# Shaping a minibinder against a LysR-type protein

The starting design is a 69-residue minibinder with three helices, and it has no reliably predicted position on its target, an HTH LysR-type domain-containing protein from Bacillota. Every structure and binding outcome described here is computed, not measured.

Target sequence: MTPQQFRYIVEIAKHNSISQAASALFVTQPSISKAVRELETELGITILDRTNKGVVFTKEGTELLFYAKKLLEQMESIVHHFNKEKTINLTKFSISSQHYGFAIEAVANLMNYFAERKYELTIREGKTTDVIDDVHTSRSILGILSLTDLNKHFFERYFTSKLLTFTPLASLKQQVFLRKEHPLAHHESITLEQLRDFPYLTYQQDDMLLHFAEEALNIDNIGKLVYLKDRGAMNNLLSNTDSYNLGTGCIVNNYMNPNIISIPLEEGNLIQVGLVKRNDVFLPAEVLVYIDFLKLALAKSMPNDMNIK

Starting binder sequence: MTPEEKKELARKIIKYAMKNLYRYGIVPYKAKGDEEGLARAEAVEDALIDIGNEKYDLTFEEIFEFLNR

Folding the sequences together gives this model.
Amino acid sequence: MTPQQFRYIVEIAKHNSISQAASALFVTQPSISKAVRELETELGITILDRTNKGVVFTKEGTELLFYAKKLLEQMESIVHHFNKEKTINLTKFSISSQHYGFAIEAVANLMNYFAERKYELTIREGKTTDVIDDVHTSRSILGILSLTDLNKHFFERYFTSKLLTFTPLASLKQQVFLRKEHPLAHHESITLEQLRDFPYLTYQQDDMLLHFAEEALNIDNIGKLVYLKDRGAMNNLLSNTDSYNLGTGCIVNNYMNPNIISIPLEEGNLIQVGLVKRNDVFLPAEVLVYIDFLKLALAKSMPNDMNIK
Amino acid sequence: MTPEEKKELARKIIKYAMKNLYRYGIVPYKAKGDEEGLARAEAVEDALIDIGNEKYDLTFEEIFEFLNR
């Protein structure tokens, strides 16, 4: 039996719902249900009954809940006791993200929030597989990435196979990033045909995860293609050439060149920006604070009048 | 055939089926915008993943190794 299993039953009790407990802990409902079943098997009891009116704790489950709360309180007391003796409020965690200015703004806000605290934060920007691998191997506690309608089904199976949970934060229609002086900059919306002869800038991705999706989009006629790894290089080329990039359209003041704008792509796919974490990890309070800043930064940077689905 | 030989054959069949499902199903359906065709192909994809994982000890990475260059 594990502290995580006890946190699961305590959270289920708060919500009277496995689904709401899973959402609050950033885990899948099957993962939380499996962990509770394993605890039931180990103790030889039934903890939860499902009814047509929701989830109800059994008599034995209620007794266990009492002990679980006491054990969790003692664990918190141990941590608190030794933190007082060590004088240190060291906050240490790592985040991996695709190339998003709003993810960096959220770090800046967190740094200001923790101004009176010692911390060691690691922020990795990388391609989709780097983000997933960092979270899967616990190099980062949290990943930030987007899925499209074209690859969402594939990634849902991929995350399940890796014991990872994806939690969507926002849905966006794909946008065109380009500079204010771009020949297409005056349009209210842009088509793929209009973009055909301009240089396309894109972040290098692993062939397995994105190569197939790119071919499925029929952008194989691109005669002017530049692969990048770095968000700074992307910003510099967008600002100084008649190139374009396709993405979220999120404009993050002071974290991007102010010469860059975004315009809706008429053929644009729906993009879901979201969080990835391991199923067996619960997020500490400081990570939840970062997520709050991330949600605010994302919402502030989103293109107006987008339908969220 | 021995049980081990049957297992190895089934593993090869699943990998080959997934590759062809992409080449002749998923890829063309995405390119055409055929949502019904894509949904049916994705149901077959799920079945191949499930059988490969549950009965034949195929990992997700092994089933999709054809996507590597």

Each variant is built from the best design so far, the incumbent, and compared with it. Mutations always belong to the binder, and residues numbered above 69 belong to the target.

## 1. Glu61Ala

Glu61Ala, in helix 3, ranks worse than the starting design, which remains the incumbent. Neither can be placed confidently on the target, so contacts cannot explain the difference.

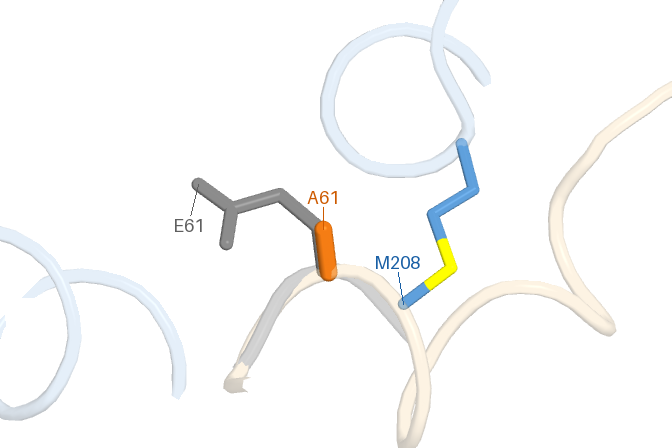
Glu61Ala near target Met208, with the old binder overlaid on the new pose, the old side chain gray, the new one orange and the target residue blue. The close-ups each come from a single predicted structure, whose polar contacts are dashed; a bond that most other predictions lack is treated as absent in the text.

## 2. Lys30Tyr + Ile49Trp

With Lys30Tyr + Ile49Trp, predicted binding is improved, and both mutations are carried forward. The binder now has a defined pose. Tyr30, in helix 1, lies against target Asp149 and Leu150 and hydrogen-bonds to Asp149, while Trp49, in helix 2, meets target Phe154. Covering these hydrophobic residues may help, but the paired change does not show which mutation is responsible.

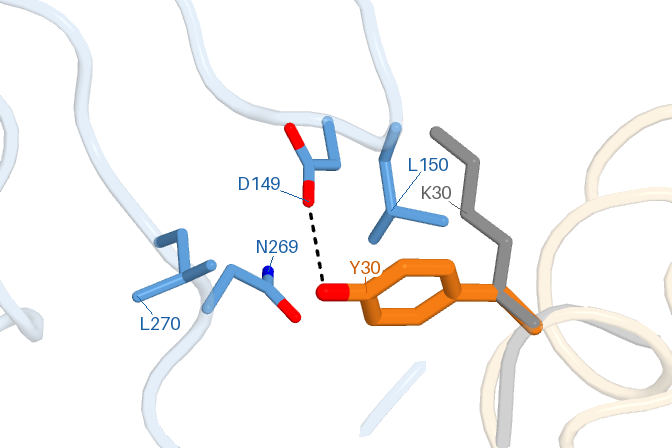
Lys30Tyr near target Asp149, Leu150 and Asn269, with the old binder overlaid on the new pose.

## 3. Val27Lys

Val27Lys, in helix 1, is predicted to diminish binding and is set aside. Valine rests against target Leu150 and Phe212, whereas lysine only grazes Leu150 and His211. The binder shifts: Tyr22 gains target Leu210, but Lys19 and Tyr22 leave Phe212, and Arg23 loses its salt bridge to Glu215. A charged side chain seems poorly suited to this nonpolar patch.

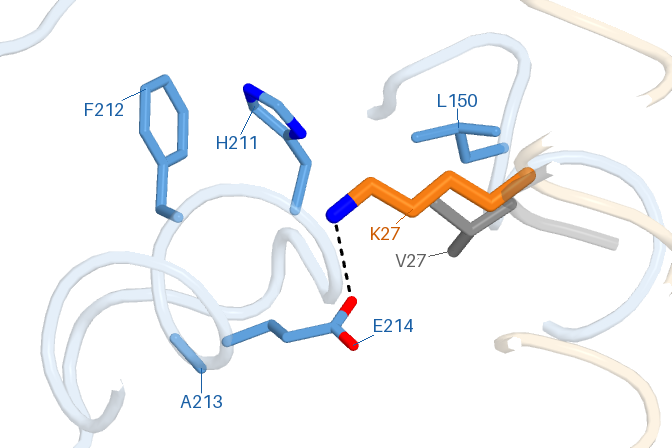
Val27Lys with target Leu150, His211 and Phe212.

## 4. Tyr30Leu

Predicted affinity rises with Tyr30Leu, which joins the incumbent. Leucine gives up the hydrogen bond to target Asp149 but still packs against Asp149 and Leu150. Binder Tyr22 trades target Leu209 for Leu150, and Phe64 loses Met208. The hydrogen bond appears dispensable, and a smaller nonpolar side chain may fit better here.

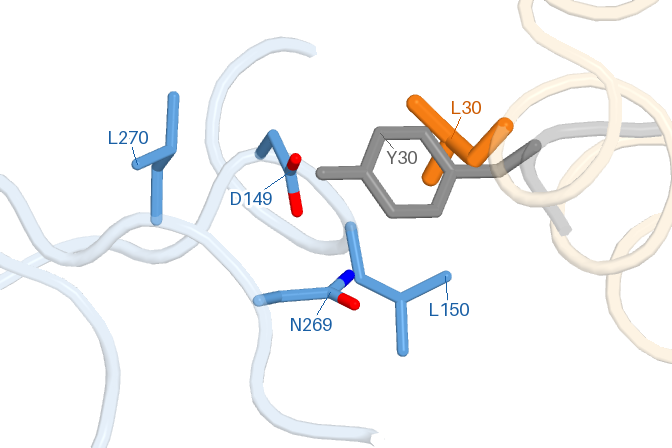
Tyr30Leu beside target Asp149, Leu150 and Asn269.

## 5. Trp49Ile

Trp49Ile ranks far worse, so the incumbent keeps tryptophan. Its broad ring contacts target Phe154 and Tyr158, and with isoleucine the binder no longer has a dependable pose. In this sequence, the larger side chain may be needed to seat helix 2.

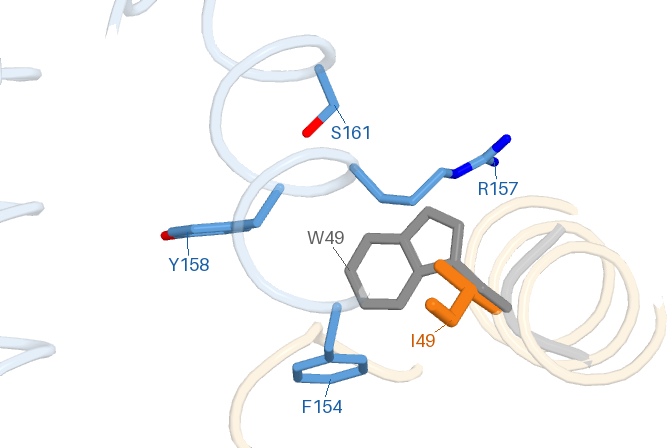
Trp49Ile overlaid on the earlier pose, near target Phe154, Arg157 and Tyr158.

## 6. Ile26Phe + Glu61Ile

Ile26Phe + Glu61Ile is computed to be strongly unfavorable, and neither mutation is kept. Position 26, in helix 1, only brushes target Leu150 with either side chain. At position 61, glutamate's hydrogen bond to target Tyr158 disappears, and isoleucine finds no lasting partner. The pose moves, bringing Trp49 against target Arg157 but taking Lys19, Arg23 and Val27 off Phe212. These losses plausibly matter, though neither mutation can be blamed alone.

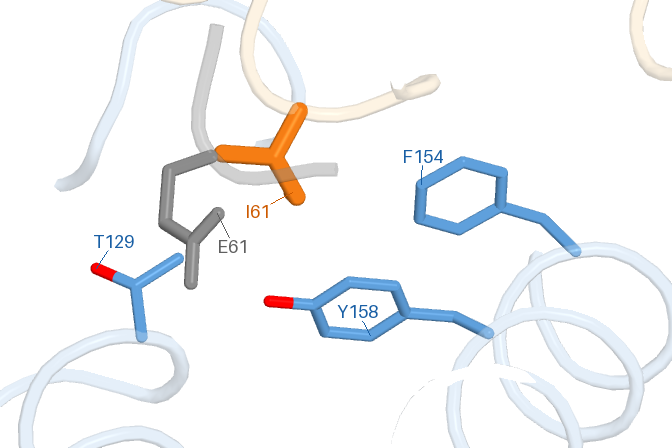
Glu61Ile with target Thr129, Phe154 and Tyr158.

## 7. Lys15Leu

Lys15Leu is predicted to boost binding and is carried forward. Neither residue at this helix 1 position makes a persistent target contact, and the one gain is elsewhere, between binder Trp49 and target Arg157. Leucine might stabilize the helix or the binder's internal packing, but the contacts do not establish a cause.

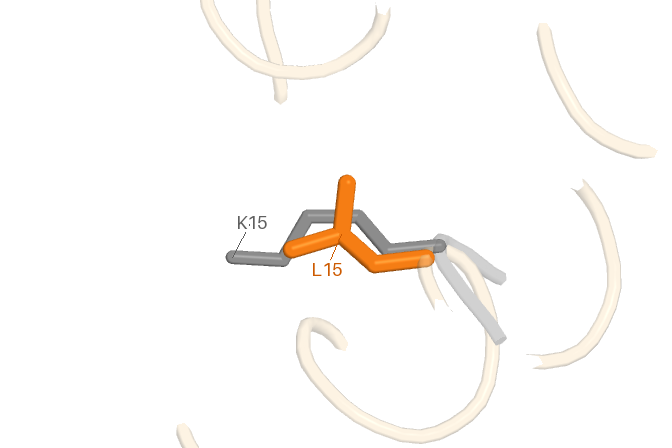
Lys15Leu, with no target residue close enough to be drawn.

## 8. Val27Lys

On the incumbent containing Leu15 and Leu30, Val27Lys again reduces predicted binding and is dropped. Lysine exchanges valine's contact with target Phe212 for a salt bridge to Glu214. Binder Tyr22 and Arg23 also lose Phe212, and Leu67 moves from target Met208 to Phe154. The new charge pair apparently cannot repay the lost packing.

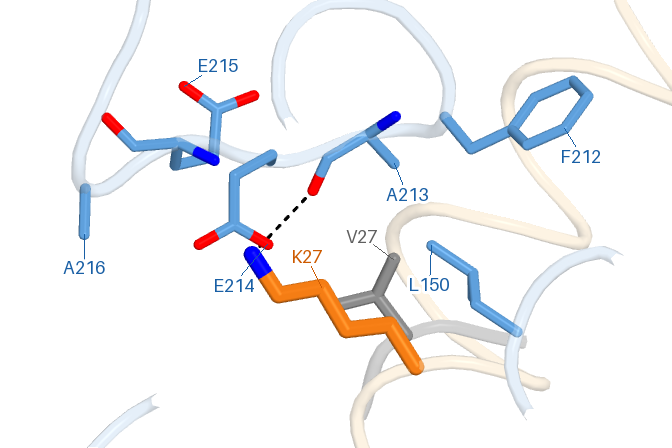
Val27Lys with target Leu150, Phe212 and Glu214.

## 9. Asp50Lys

Predicted affinity falls sharply with Asp50Lys, in helix 2, and the incumbent stands. Aspartate forms a salt bridge with target Arg157, whereas lysine holds no target contact. Binder Phe60 also moves from target Phe155 to Arg157. Reversing the charge probably replaces an attraction with a repulsion.

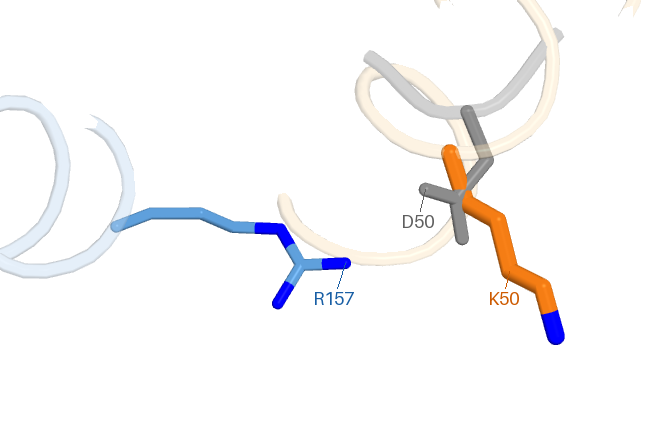
Asp50Lys beside target Arg157.

## 10. Phe64Tyr

Phe64Tyr leaves predicted binding essentially unchanged, so phenylalanine stays. From helix 3, both rings touch target Thr129, Phe154 and Phe155, and tyrosine adds a hydrogen bond to Asp206. That bond may only offset the cost of removing water from the hydroxyl group.

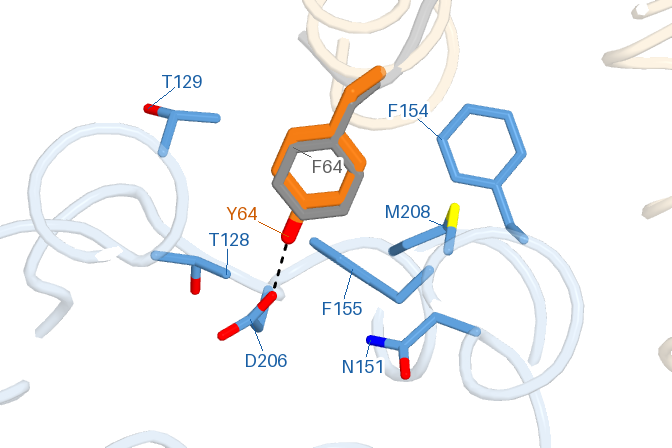
Phe64Tyr among target Thr129, Phe154, Phe155 and Asp206.

## 11. Arg23Asn + Leu30Lys

The helix 1 pair Arg23Asn + Leu30Lys ranks far worse and is discarded. Arginine lies against target Phe212 and forms a salt bridge with Glu215, which the shorter, neutral asparagine scarcely reaches. Lys30 keeps leucine's packing partners and adds a salt bridge to target Asp149.

Elsewhere, binder Val27 and Leu67 gain contacts, but Tyr22 loses target Leu150 and Asn68 loses its hydrogen bond to the Met208 backbone. Removing arginine is a plausible cause, although the two mutations are not separated.

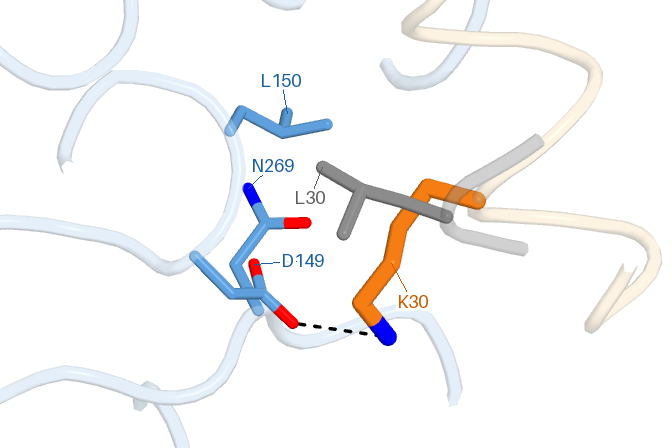
Leu30Lys with target Asp149, Leu150 and Asn269.

## 12. Glu42Pro

Glu42Pro greatly reduces predicted binding and is not retained. Glutamate rests against target His153, but the proline variant cannot be placed with confidence. Proline lacks the backbone hydrogen used in helical hydrogen bonds, so it probably distorts helix 2.

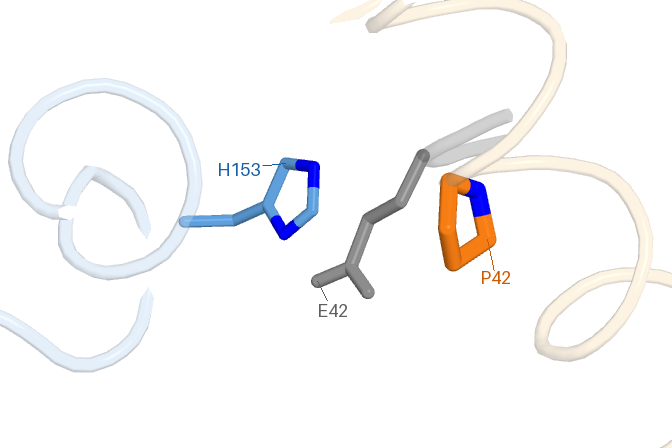
Glu42Pro overlaid on the earlier pose, beside target His153.

## 13. Lys19Gly + Glu61Arg

Lys19Gly + Glu61Arg is computed to be unfavorable, leaving the incumbent in place. Lys19 packs against target Phe212, a contact that glycine nearly abolishes. Arg61 replaces the hydrogen bond to target Tyr158 with a salt bridge to Asp133. Lost packing, a more flexible helix 1 or the change of polar partner could each contribute.

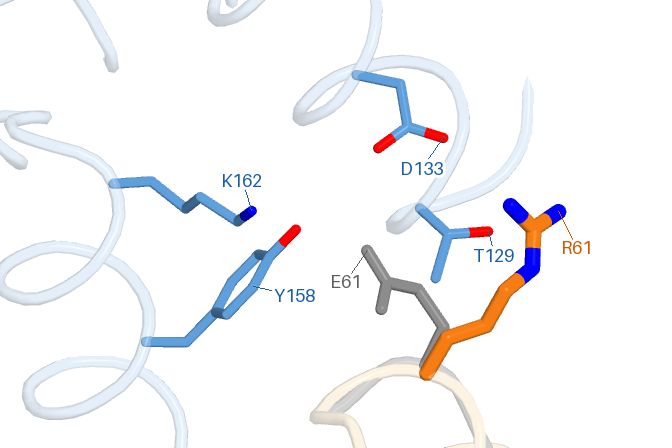
Glu61Arg with target Asp133, Tyr158 and Lys162.

## 14. Leu30Asn

With Leu30Asn, predicted affinity falls, so leucine is kept. Asparagine still touches target Leu150 but loses Asp149, and binder Tyr22 comes away from Leu150. A polar amide seems to cover this surface less well than leucine does.

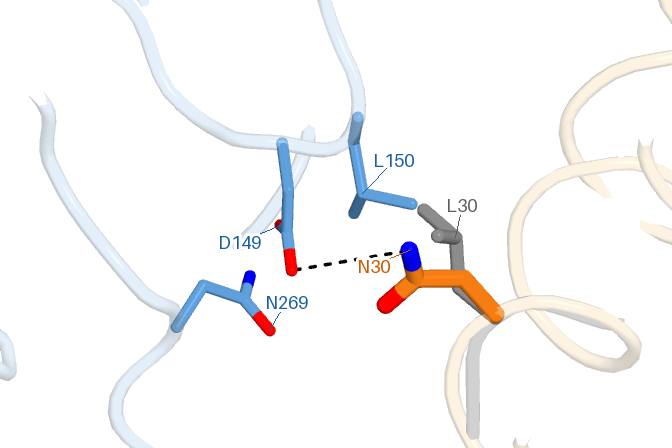
Leu30Asn near target Asp149, Leu150 and Asn269.

## 15. Trp49Ile

Made on the incumbent containing Leu15, Trp49Ile ranks far better and is adopted. Tryptophan touches target Phe154 and Arg157, while isoleucine keeps only Phe154. Binder Met18 now reaches Phe154 too, and Phe60 leaves target Phe155 for Arg157 and Ser161. The smaller side chain may let its neighbors settle against the target.

The same mutation is strongly unfavorable in variant 5, whose sequence differs from this one only in having Lys15. The predicted preference at position 49 therefore depends on position 15, although the contacts do not reveal how.

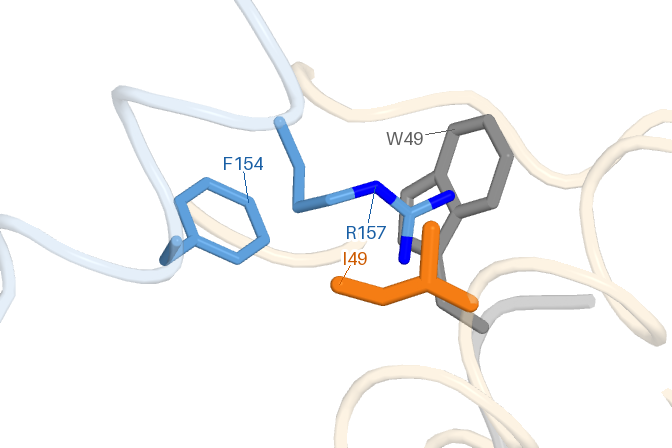
Trp49Ile with target Phe154 and Arg157.

## The resulting design

Variant 15 is the best overall, ranking far better than the start, with a confidently predicted interface. Because position 49 has returned to isoleucine, its net mutations are Lys15Leu + Lys30Leu.

Final binder sequence: MTPEEKKELARKIILYAMKNLYRYGIVPYLAKGDEEGLARAEAVEDALIDIGNEKYDLTFEEIFEFLNR

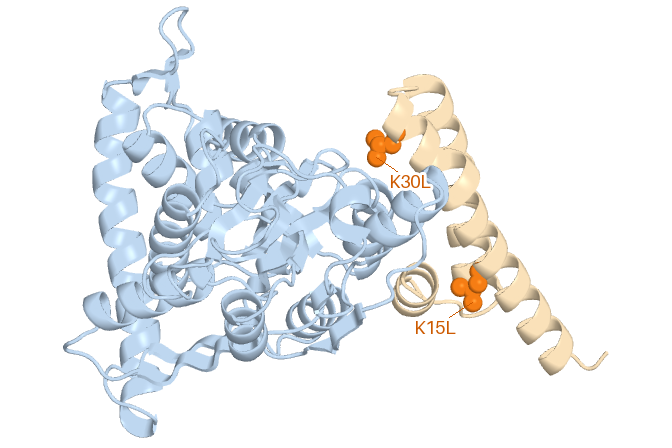
The final complex, with the target pale blue, the binder pale orange and the side chains that differ from the start as orange spheres.

## What this target wants from a binder

The predictions favor covering two hydrophobic areas of the target. Around Leu150 and Phe212, helix 1 supplies aromatic Tyr22, nonpolar Val27 and Leu30, and the long side chains of Lys19 and Arg23. Leucine outranks both tyrosine and asparagine at position 30. Target Phe154 is surrounded by binder Met18, Ile49, Phe60, Ile63 and Phe64, with tyrosine tolerated at 64, while Leu67 covers target Met208. Isoleucine is favored over tryptophan at 49 when position 15 is leucine, but not when it is lysine.

Complementary polar groups complete the modelled interface. The clearest case is an acidic residue at binder position 50 facing target Arg157, which also pairs with binder Asp46. Arg23 pairs with target Glu215, Glu61 engages Tyr158 and Lys162, and Asn68 hydrogen-bonds to the backbone of Asp207 and Met208, though the separate value of these contacts is less certain.

The predictions disfavor lysine at binder positions 27 and 50 and proline at 42. They also give little reason to add a hydrogen bond or salt bridge for its own sake, especially at the expense of packing around target Leu150 and Phe212.